# Designing a nanobody against a bacterial TIGR00300 family protein

The target is a TIGR00300 family protein from bacteria.

Target sequence: MVGHQGVRVVPAQRATSGTDVFQLLNTNISAERPKGVLIREIARELEEARKSSGKILIVAGASVVHTGAAEYLVEMINGGYVDLIISGNALAVYDIENALFGTALGLNLERDGLSESGHENHLRAINVVRAAGGIARAVEAGTLTRGIMHACVKQKVDLLLTGSIRDDGPLPEVVTDSMEAQRLIREKIEDVRLALLMGTMFHSIAVANLLPGNVKTLAVDINPAVVAKLTDQQTFRALGLVTDIEPFMRELTECLKTLRKDAKISR

Starting nanobody, numbered sequentially along the chain: EVQLVESGGGQVETGGSLRLSCQASGSIFGILFVAWFRQRPGKEREFVATIDYRSGSTTYGSSVKGRFTISRDNAKSTVYLQMNSLKPEDTAVYYCYAVTDEDVSWGQGTQVTVSS

Co-folded model of the target and the binder:
């Protein structure tokens, strides 16, 4: 195994319909290519998938919100680049907390350590959604007006939230039974062509173990040990990219904008 | 949920040493990996070192290998980064990071400044 910077390169499959960037990424060692080139190629794959009948899946961890990349995922949702999001309670609650209260998901160490303010807004976000009767109802009522969860409701992106029993009372939408969660994952991924696994190991492993081998899969995490773990699962052909989530999403969305402009102008 | 608090940062001369500490609290039994990252001025965050909680296996970024050592004290729920032979390019905010069986947690960071 090439150190923790390493990306596990899956050998190219020549049986697909023509050459695609995920085959090129699988045969090319990512440590030797500039990240900007790789991100542009991923953007082209996303644009192709958006135009096709297959689904684009995002498995997103709380790191998307924590790093400040939520706005970029919202841009992707609004642009039609996301058909399904699989995640957990943490992503949803932090996203909703930020939308409702504007608080950072970081720790307030100056006032009182990790005590009152950070945990309080987390619980308040949960309670607001419970009082509304769910995320969709909070959006319909005008209580939740921005963020990833809001964008999913507005754009009718399919959303599956699976929980952990460690959460402090998960949102009503969270599926807490592990067998039911697995059943729902299997059902929802049936037509997925392209999957991005970002910033979560738990949900990413659960999904990756169920994805068919022909699904183009990219694992993105700042920690090379996490990328290595995801690419070492052996039952799927995940290409890994070690990078911080925010600059990855920022550059990706810029590339997608450029591709949309070029498509309108191409003559 | 896991909370992480870094300490041990400060100013040191080139060639000197510092030891950073990251104390974990909360739902610590779900921790799978702890890592250190750093953000140098004007740069993206970069990987420094990680330790696997099950195997004890460690991995280092190429710019720090041989000079930095990550270690763990289970009794204190603390992970250390021993930084030796420090260079001016090691000047950065150093962040502790934990991967758990649910999600990830970041610390607030501690400043390390290496003067010439």
């Amino acid at each position: 195994m090439v150190g923790h910077q390493g990306v596990r390169v899956v050998p190219a499959q020549r049986a697909t319909s023509g050459t695609d960037v995920f085959q090129l990424l699988n045969t090319n060692i990512s440590a030797e290519r500039p990240k900007g080139v790789l991100i542009r190629e991923i953007a082209r794959e996303l644009e192709e998938a958006r135009k096709s009948s297959g689904k684009i899946l995002i498995v997103a961890g709380a790191s998307v919100v924590h790093t400040g990349a939520a706005e970029y995922l919202v841009e992707m949702i609004n642009g039609g680049y996301v058909d399904l999001i699989i995640s957990g309670n943490a992503l949803a609650v932090y996203d909703i907390e930020n939308a409702l209260f504007g608080t950072a998901l970081g720790l307030n160490l100056e006032r009182d350590g990790l005590s009152e303010s950070g945990h309080e807004n987390h619980l308040r976000a949960i309670n607001v959604v419970r009082a509304a009767g769910g995320i969709a109802r909070a959006v319909e009522a005008g209580t939740l007006t921005r963020g990833i969860m809001h964008a999913c409701v507005k754009q009718k992106v399919d959303l599956l939230l699976t929980g952990s029993i460690r959460d402090d009372g998960p949102l009503p939408e969270v599926v807490t039974d592990s067998m039911e969660a697995q059943r729902l994952i299997r059902e929802k991924i049936e037509d997925v062509r392209l999957a991005l696994l970002m910033g979560t190991m738990f949900h990413s492993i659960a999904v990756a173990n169920l994805l068919p081998g022909n699904v183009k899969t990219l694992a993105v995490d700042i920690n090379p040990a996490v990328v290595a773990k995801l690419t070492d699962q052996q039952t799927f052909r995940a290409l890994g990219l070690v990078t911080d989530i925010e600059p990855f999403m920022r550059e990706l969305t810029e590339c997608l904008k450029t591709l949309r402009k070029d498509a309108k102008i191409s003559r | 949920e896991v909370q992480l608090v870094e300490s041990g940062g400060g100013q040191v001369e080139t060639g000197g040493s510092l030891r950073l500490s990251c104390q974990a609290s909360g739902s610590i039994f779900g921790i799978l990996f702890v890592a250190w990252f750093r953000q140098r001025p004007g740069k993206e965050r970069e990987f420094v070192a990680t330790i696997d909680y099950r195997s004890g296996s460690t991995t280092y970024g190429s710019s720090v290998k041989g000079r930095f050592t990550i270690s763990r004290d289970n009794a204190k729920s603390t992970v250390y980064l021993q930084m030796n032979s420090l260079k001016p390019e090691d000047t950065a905010v150093y962040y502790c990071y934990a991967v758990t069986d649910e999600d990830v947690s970041w610390g607030q960071g501690t400043q390390v400044t290496v003067s010439s």

All structures and binding outcomes here are computational predictions, and none has been measured.

## S27Y

What happens when the binder's S27, in CDR1, becomes tyrosine? The variant outperforms the starting design in silico, and Y27 is carried forward.

The serine only grazes R166 in a target loop, and the tyrosine makes no lasting contact with the target, so direct contacts do not explain the gain. The binder does settle into a different position, which suggests that the larger side chain acts indirectly, perhaps through the shape of CDR1.

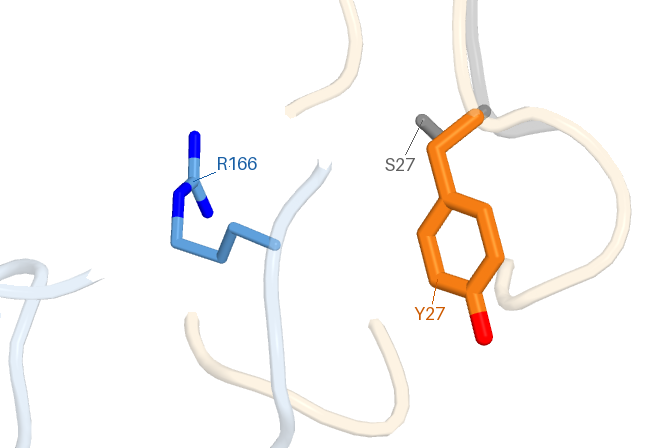
S27Y near target R166, with the old side chain in gray, the new one in orange and target residues in blue. Here and below, any dashes link polar atoms that lie close in one sampled model; only those that persist from model to model count as bonds in the text.

## T100P

How does the design respond to proline in place of T100, in CDR3? This substitution is expected to enhance affinity greatly, making the variant the best design so far.

Threonine brushes the target's F202, whereas proline rests against it. As the binder repositions, its F33 and V99 reach target V226, and its E44 forms a salt bridge with target R250. Binder D103 loses its contacts with target G61 and A62. Proline restricts the backbone and offers a nonpolar ring, so it may hold CDR3 in a shape that suits this hydrophobic surface at this stage.

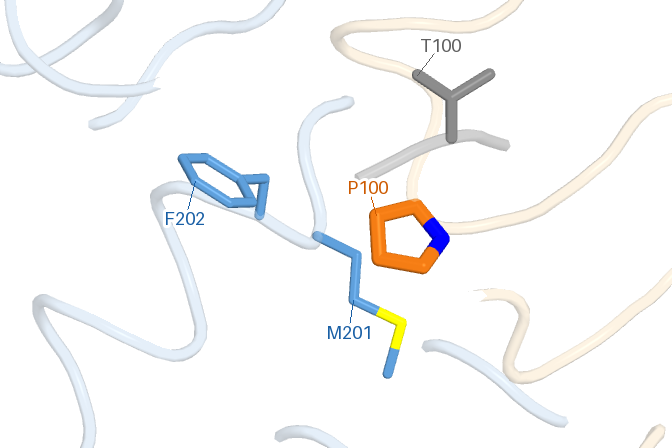
T100P with target M201 and F202.

## L32I/P100N

What if L32 in CDR1 becomes isoleucine while P100 becomes asparagine? The pair underperforms the best design so far by a wide margin in silico and is discarded.

Isoleucine lies against target M201 just as leucine does, but the polar asparagine makes only glancing contact with F202. The binder moves, losing the contact between its V99 and target V226 and the salt bridge from its E44. New contacts with target Y94, S164 and R166 do not compensate. Weaker packing at F202 is a plausible cause, although either substitution could be responsible.

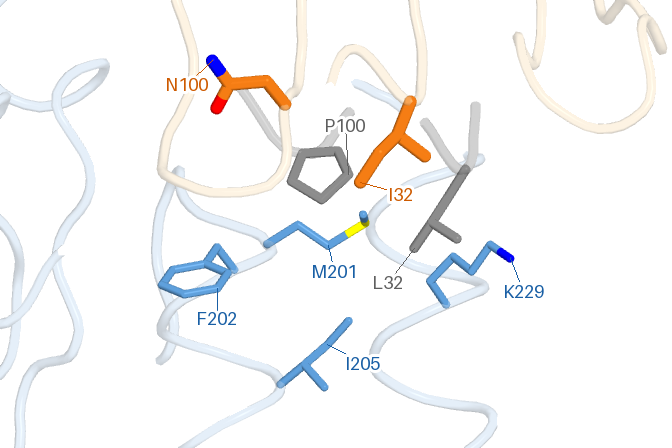
L32I/P100N with target M201, F202, I205 and K229.

## A35N

What does asparagine do in place of the binder's A35, at the end of CDR1? Predicted affinity falls sharply, so alanine stays.

Both residues only skim target N223, and binder W106 even gains contact with target H66, so the contacts leave the loss unexplained. One possibility is that a larger polar group fits poorly here without a hydrogen-bonding partner.

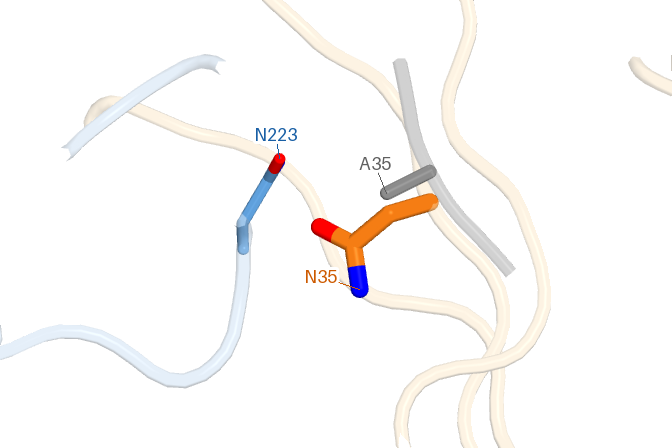
A35N beside target N223.

## L32W/Y97S

How does the binder fare with tryptophan at 32 and serine replacing Y97, at the base of CDR3? This variant outperforms the best design so far in silico, and both substitutions are kept.

Leucine reaches only target M201, while the broad tryptophan ring also covers I205 and K229, on a helical surface with plenty of nonpolar side-chain area. Neither tyrosine nor serine at 97 holds a consistent target contact.

In the new arrangement, the backbone of binder D101 hydrogen-bonds to the backbone of target M201 and F202, and binder Y27 meets target R166. The salt bridges from framework residues E44 and R45 disappear. Tryptophan's wider reach is an appealing explanation, but this variant cannot separate it from the effect of Y97S.

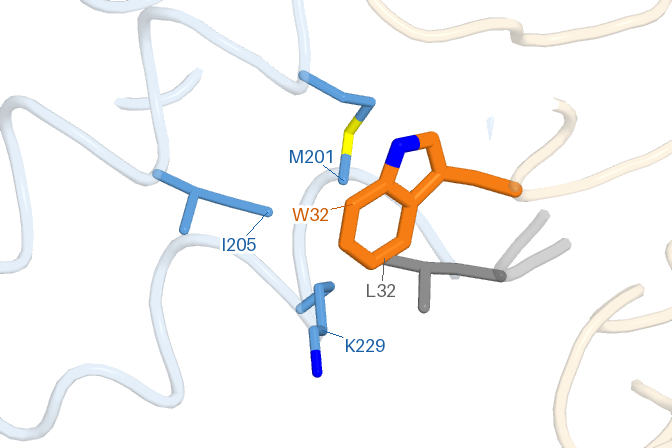
L32W with target M201, I205 and K229.

## D101F

What follows from exchanging D101 in CDR3 for phenylalanine? The substitution is expected to reduce affinity severely and is not adopted.

With aspartate, this position touches target F202 and makes backbone hydrogen bonds with T200, M201 and F202. Phenylalanine lies against I165 and F202, but the hydrogen bonds are gone. A side chain can govern where its own backbone sits, and the bulky ring probably displaces the loop from these partners. The added hydrophobic contact appears to be a poor trade.

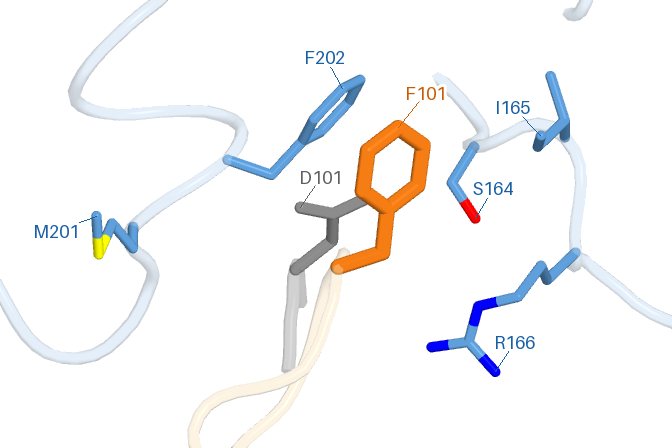
D101F with target S164, I165, R166, M201 and F202.

## T50I/P100V

What is the effect of isoleucine at T50, in CDR2, together with valine at P100? In silico the variant falls far short of the best design so far, and neither substitution is retained.

T50 sits against target N223 and hydrogen-bonds to it. Isoleucine has no hydroxyl to make that bond and only brushes N223 and A225. At 100, proline by now just grazes target M201, and valine makes no persistent contact. Losing the partner for the N223 amide may well matter, but so may the change in CDR3.

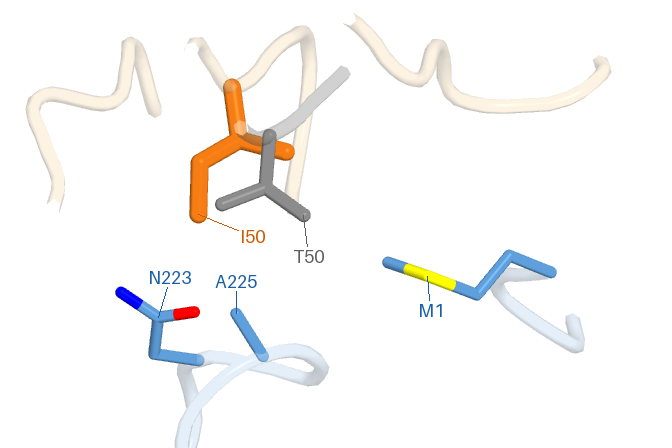
T50I with target M1, N223 and A225.

## W32Y/E102L

Where does the design stand with tyrosine at 32 and leucine replacing E102 in CDR3? A large drop in affinity is predicted, so W32 and E102 remain.

Tyrosine keeps target M201 but misses I205 and K229. The glutamate lies against target H203, close to the similarly charged D167. Leucine removes that possible repulsion, yet finds no stable contact of its own. The binder also shifts, and its D101 loses the backbone bonds to target M201 and F202. Both positions give up contacts, so the loss cannot be assigned to one.

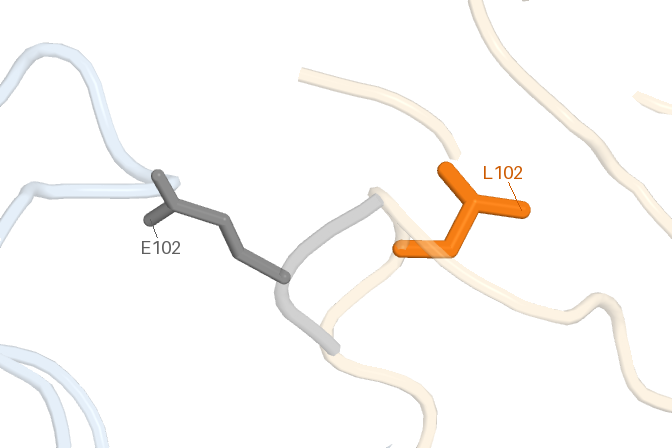
E102L, with the old binder laid onto the new pose and no target residue close enough to be drawn.

## F33V

How does valine compare with F33 in the binder's CDR1? The variant underperforms heavily in silico, and phenylalanine is retained.

The ring rests on A225 and V226 in a target helix. Valine is also hydrophobic, but it is shorter and makes only light contact with N223 and A225. Binder V99 loses its contact with target M201 as well. This patch seems to need reach as well as nonpolar character.

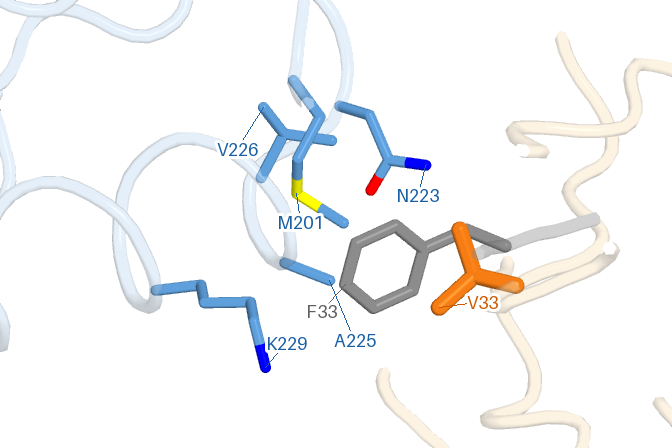
F33V with target M201, N223, A225, V226 and K229.

## Y27L

What happens if the binder's Y27 becomes leucine? Expected affinity is essentially unchanged, and the best design so far keeps its tyrosine.

Tyrosine leans on target R166, whereas leucine scarcely reaches it. Aromatic rings often pair well with arginine, but this particular contact apparently contributes little.

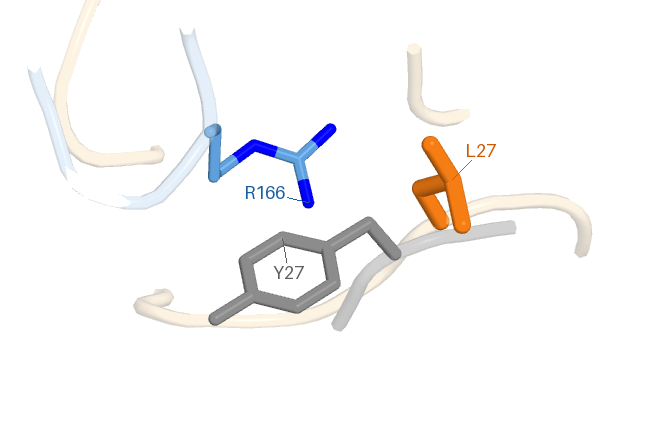
Y27L near target R166.

## P100T

What comes of returning P100 to its original threonine? The reversion is expected to enhance affinity, and it becomes the best design so far.

Both residues only graze target M201, so the visible differences lie elsewhere. Binder E102 now hydrogen-bonds to the backbone of target A62 and A90 and nestles against A90. Binder W32 lets go of target K229, and binder R45 of target I222.

Proline helped before L32W/Y97S, when it rested against F202. With that contact gone, the more flexible threonine may let CDR3 settle more comfortably. A residue's value can change with its surroundings, so earlier choices are worth retesting.

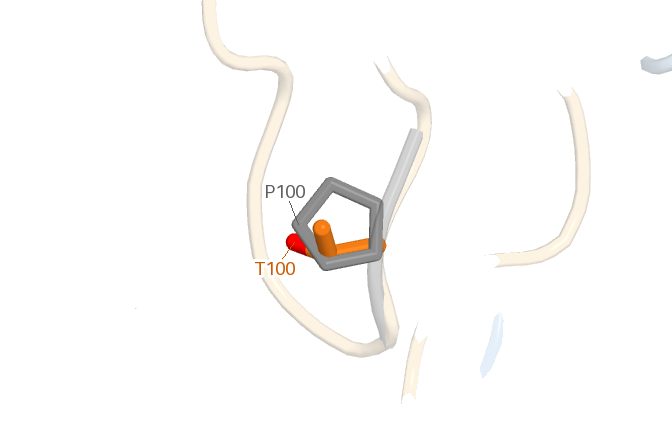
P100T, with no target residue close enough to be drawn.

## Y27F

What changes when Y27 becomes phenylalanine? The variant performs about as well in silico as the best design so far, and tyrosine stays.

Both rings lie against target R166, so the hydroxyl seems dispensable. Together with the serine and leucine results, this suggests that a sizeable, mostly nonpolar side chain is enough here.

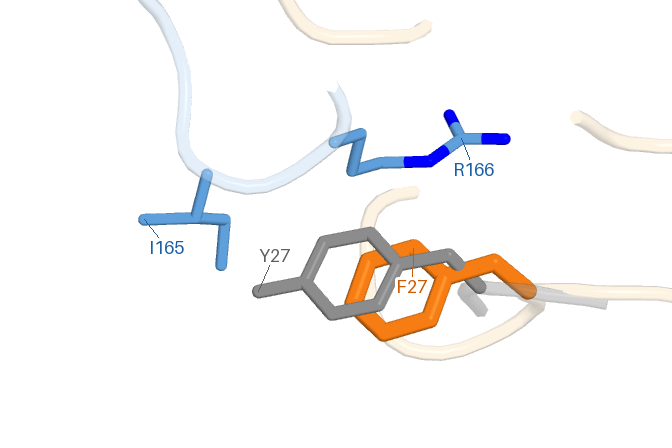
Y27F with target I165 and R166.

## W32N

How does the design do with asparagine in place of W32? This substitution is expected to reduce affinity and is set aside.

Tryptophan spans target M201 and I205, while the smaller, polar asparagine reaches only M201. The binder changes position, and its D101 loses the backbone bonds to target T200, M201 and F202. Because position 32 changes alone, this variant supports a role for tryptophan itself, probably in covering the patch and helping to seat CDR3.

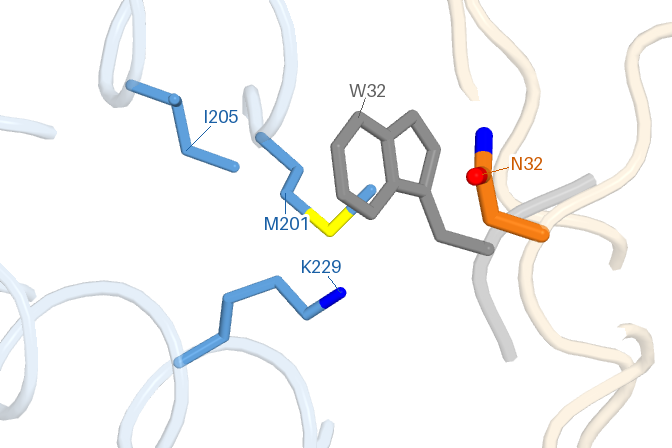
W32N with target M201, I205 and K229.

## F33A

What if F33 is replaced by alanine? Predicted affinity drops steeply, and phenylalanine stays.

Alanine leaves target A225 and V226 without making any lasting contact. The binder reorients, its W32 slips off target I205, and its D101 and E102 lose their backbone bonds to target M201 and A62, respectively. As with valine, the likely problem is too little bulk, and the ring may also help position neighboring contacts.

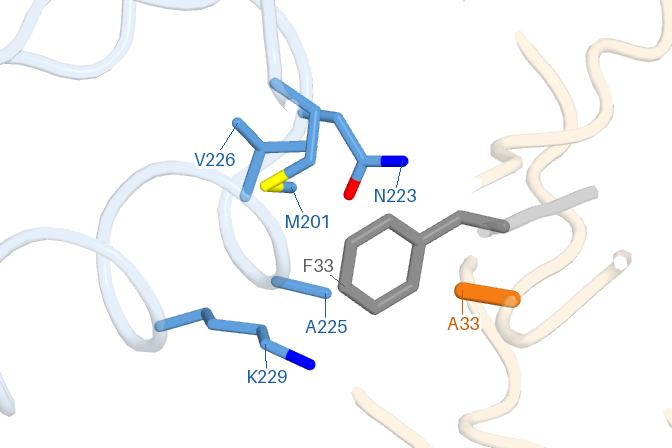
F33A with target M201, N223, A225, V226 and K229.

## The final design

The best design overall carries S27Y/L32W/Y97S, with threonine restored at 100. It far outperforms the starting design in silico, and its interface is predicted with confidence.

Final sequence: EVQLVESGGGQVETGGSLRLSCQASGYIFGIWFVAWFRQRPGKEREFVATIDYRSGSTTYGSSVKGRFTISRDNAKSTVYLQMNSLKPEDTAVYYCSAVTDEDVSWGQGTQVTVSS

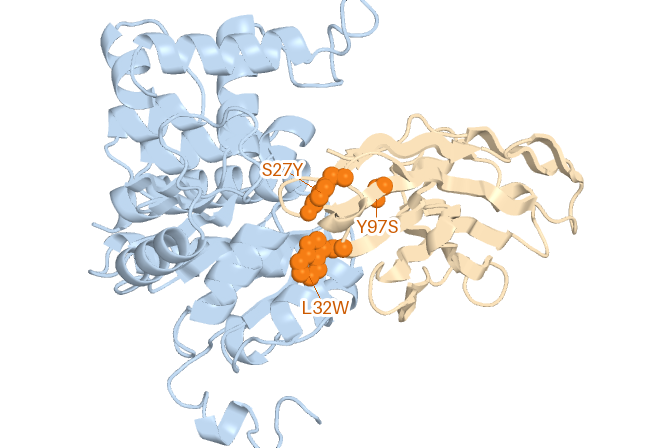
The whole final complex, with the target in pale blue, the binder in pale orange and side chains that differ from the start as orange spheres.

## What this target wants from a binder

The predictions favor large aromatic side chains on the target's hydrophobic helical surface: binder W32 over M201 and I205, and binder F33 over A225 and V226. Binder V99 adds contact with M201 and V226. Framework residues F37 and F47 cover target I222 to P224, although none of these supporting positions was varied.

Polar contacts complete the modelled interface. Aspartate at binder 101 appears to let the backbone bond to target T200 through F202. Binder E102 bonds to the backbone of target A62 and A90, D103 to target H66, and T50 to target N223. The case for keeping E102 and T50 is less certain, since each was changed only alongside another residue.

Binder position 27 accepts tyrosine, phenylalanine or leucine, and position 100 prefers threonine to proline in the final setting. The predictions argue against shrinking W32 or F33, placing asparagine at 35, or trading the hydrogen bonds at 101 for a bulky hydrophobic ring.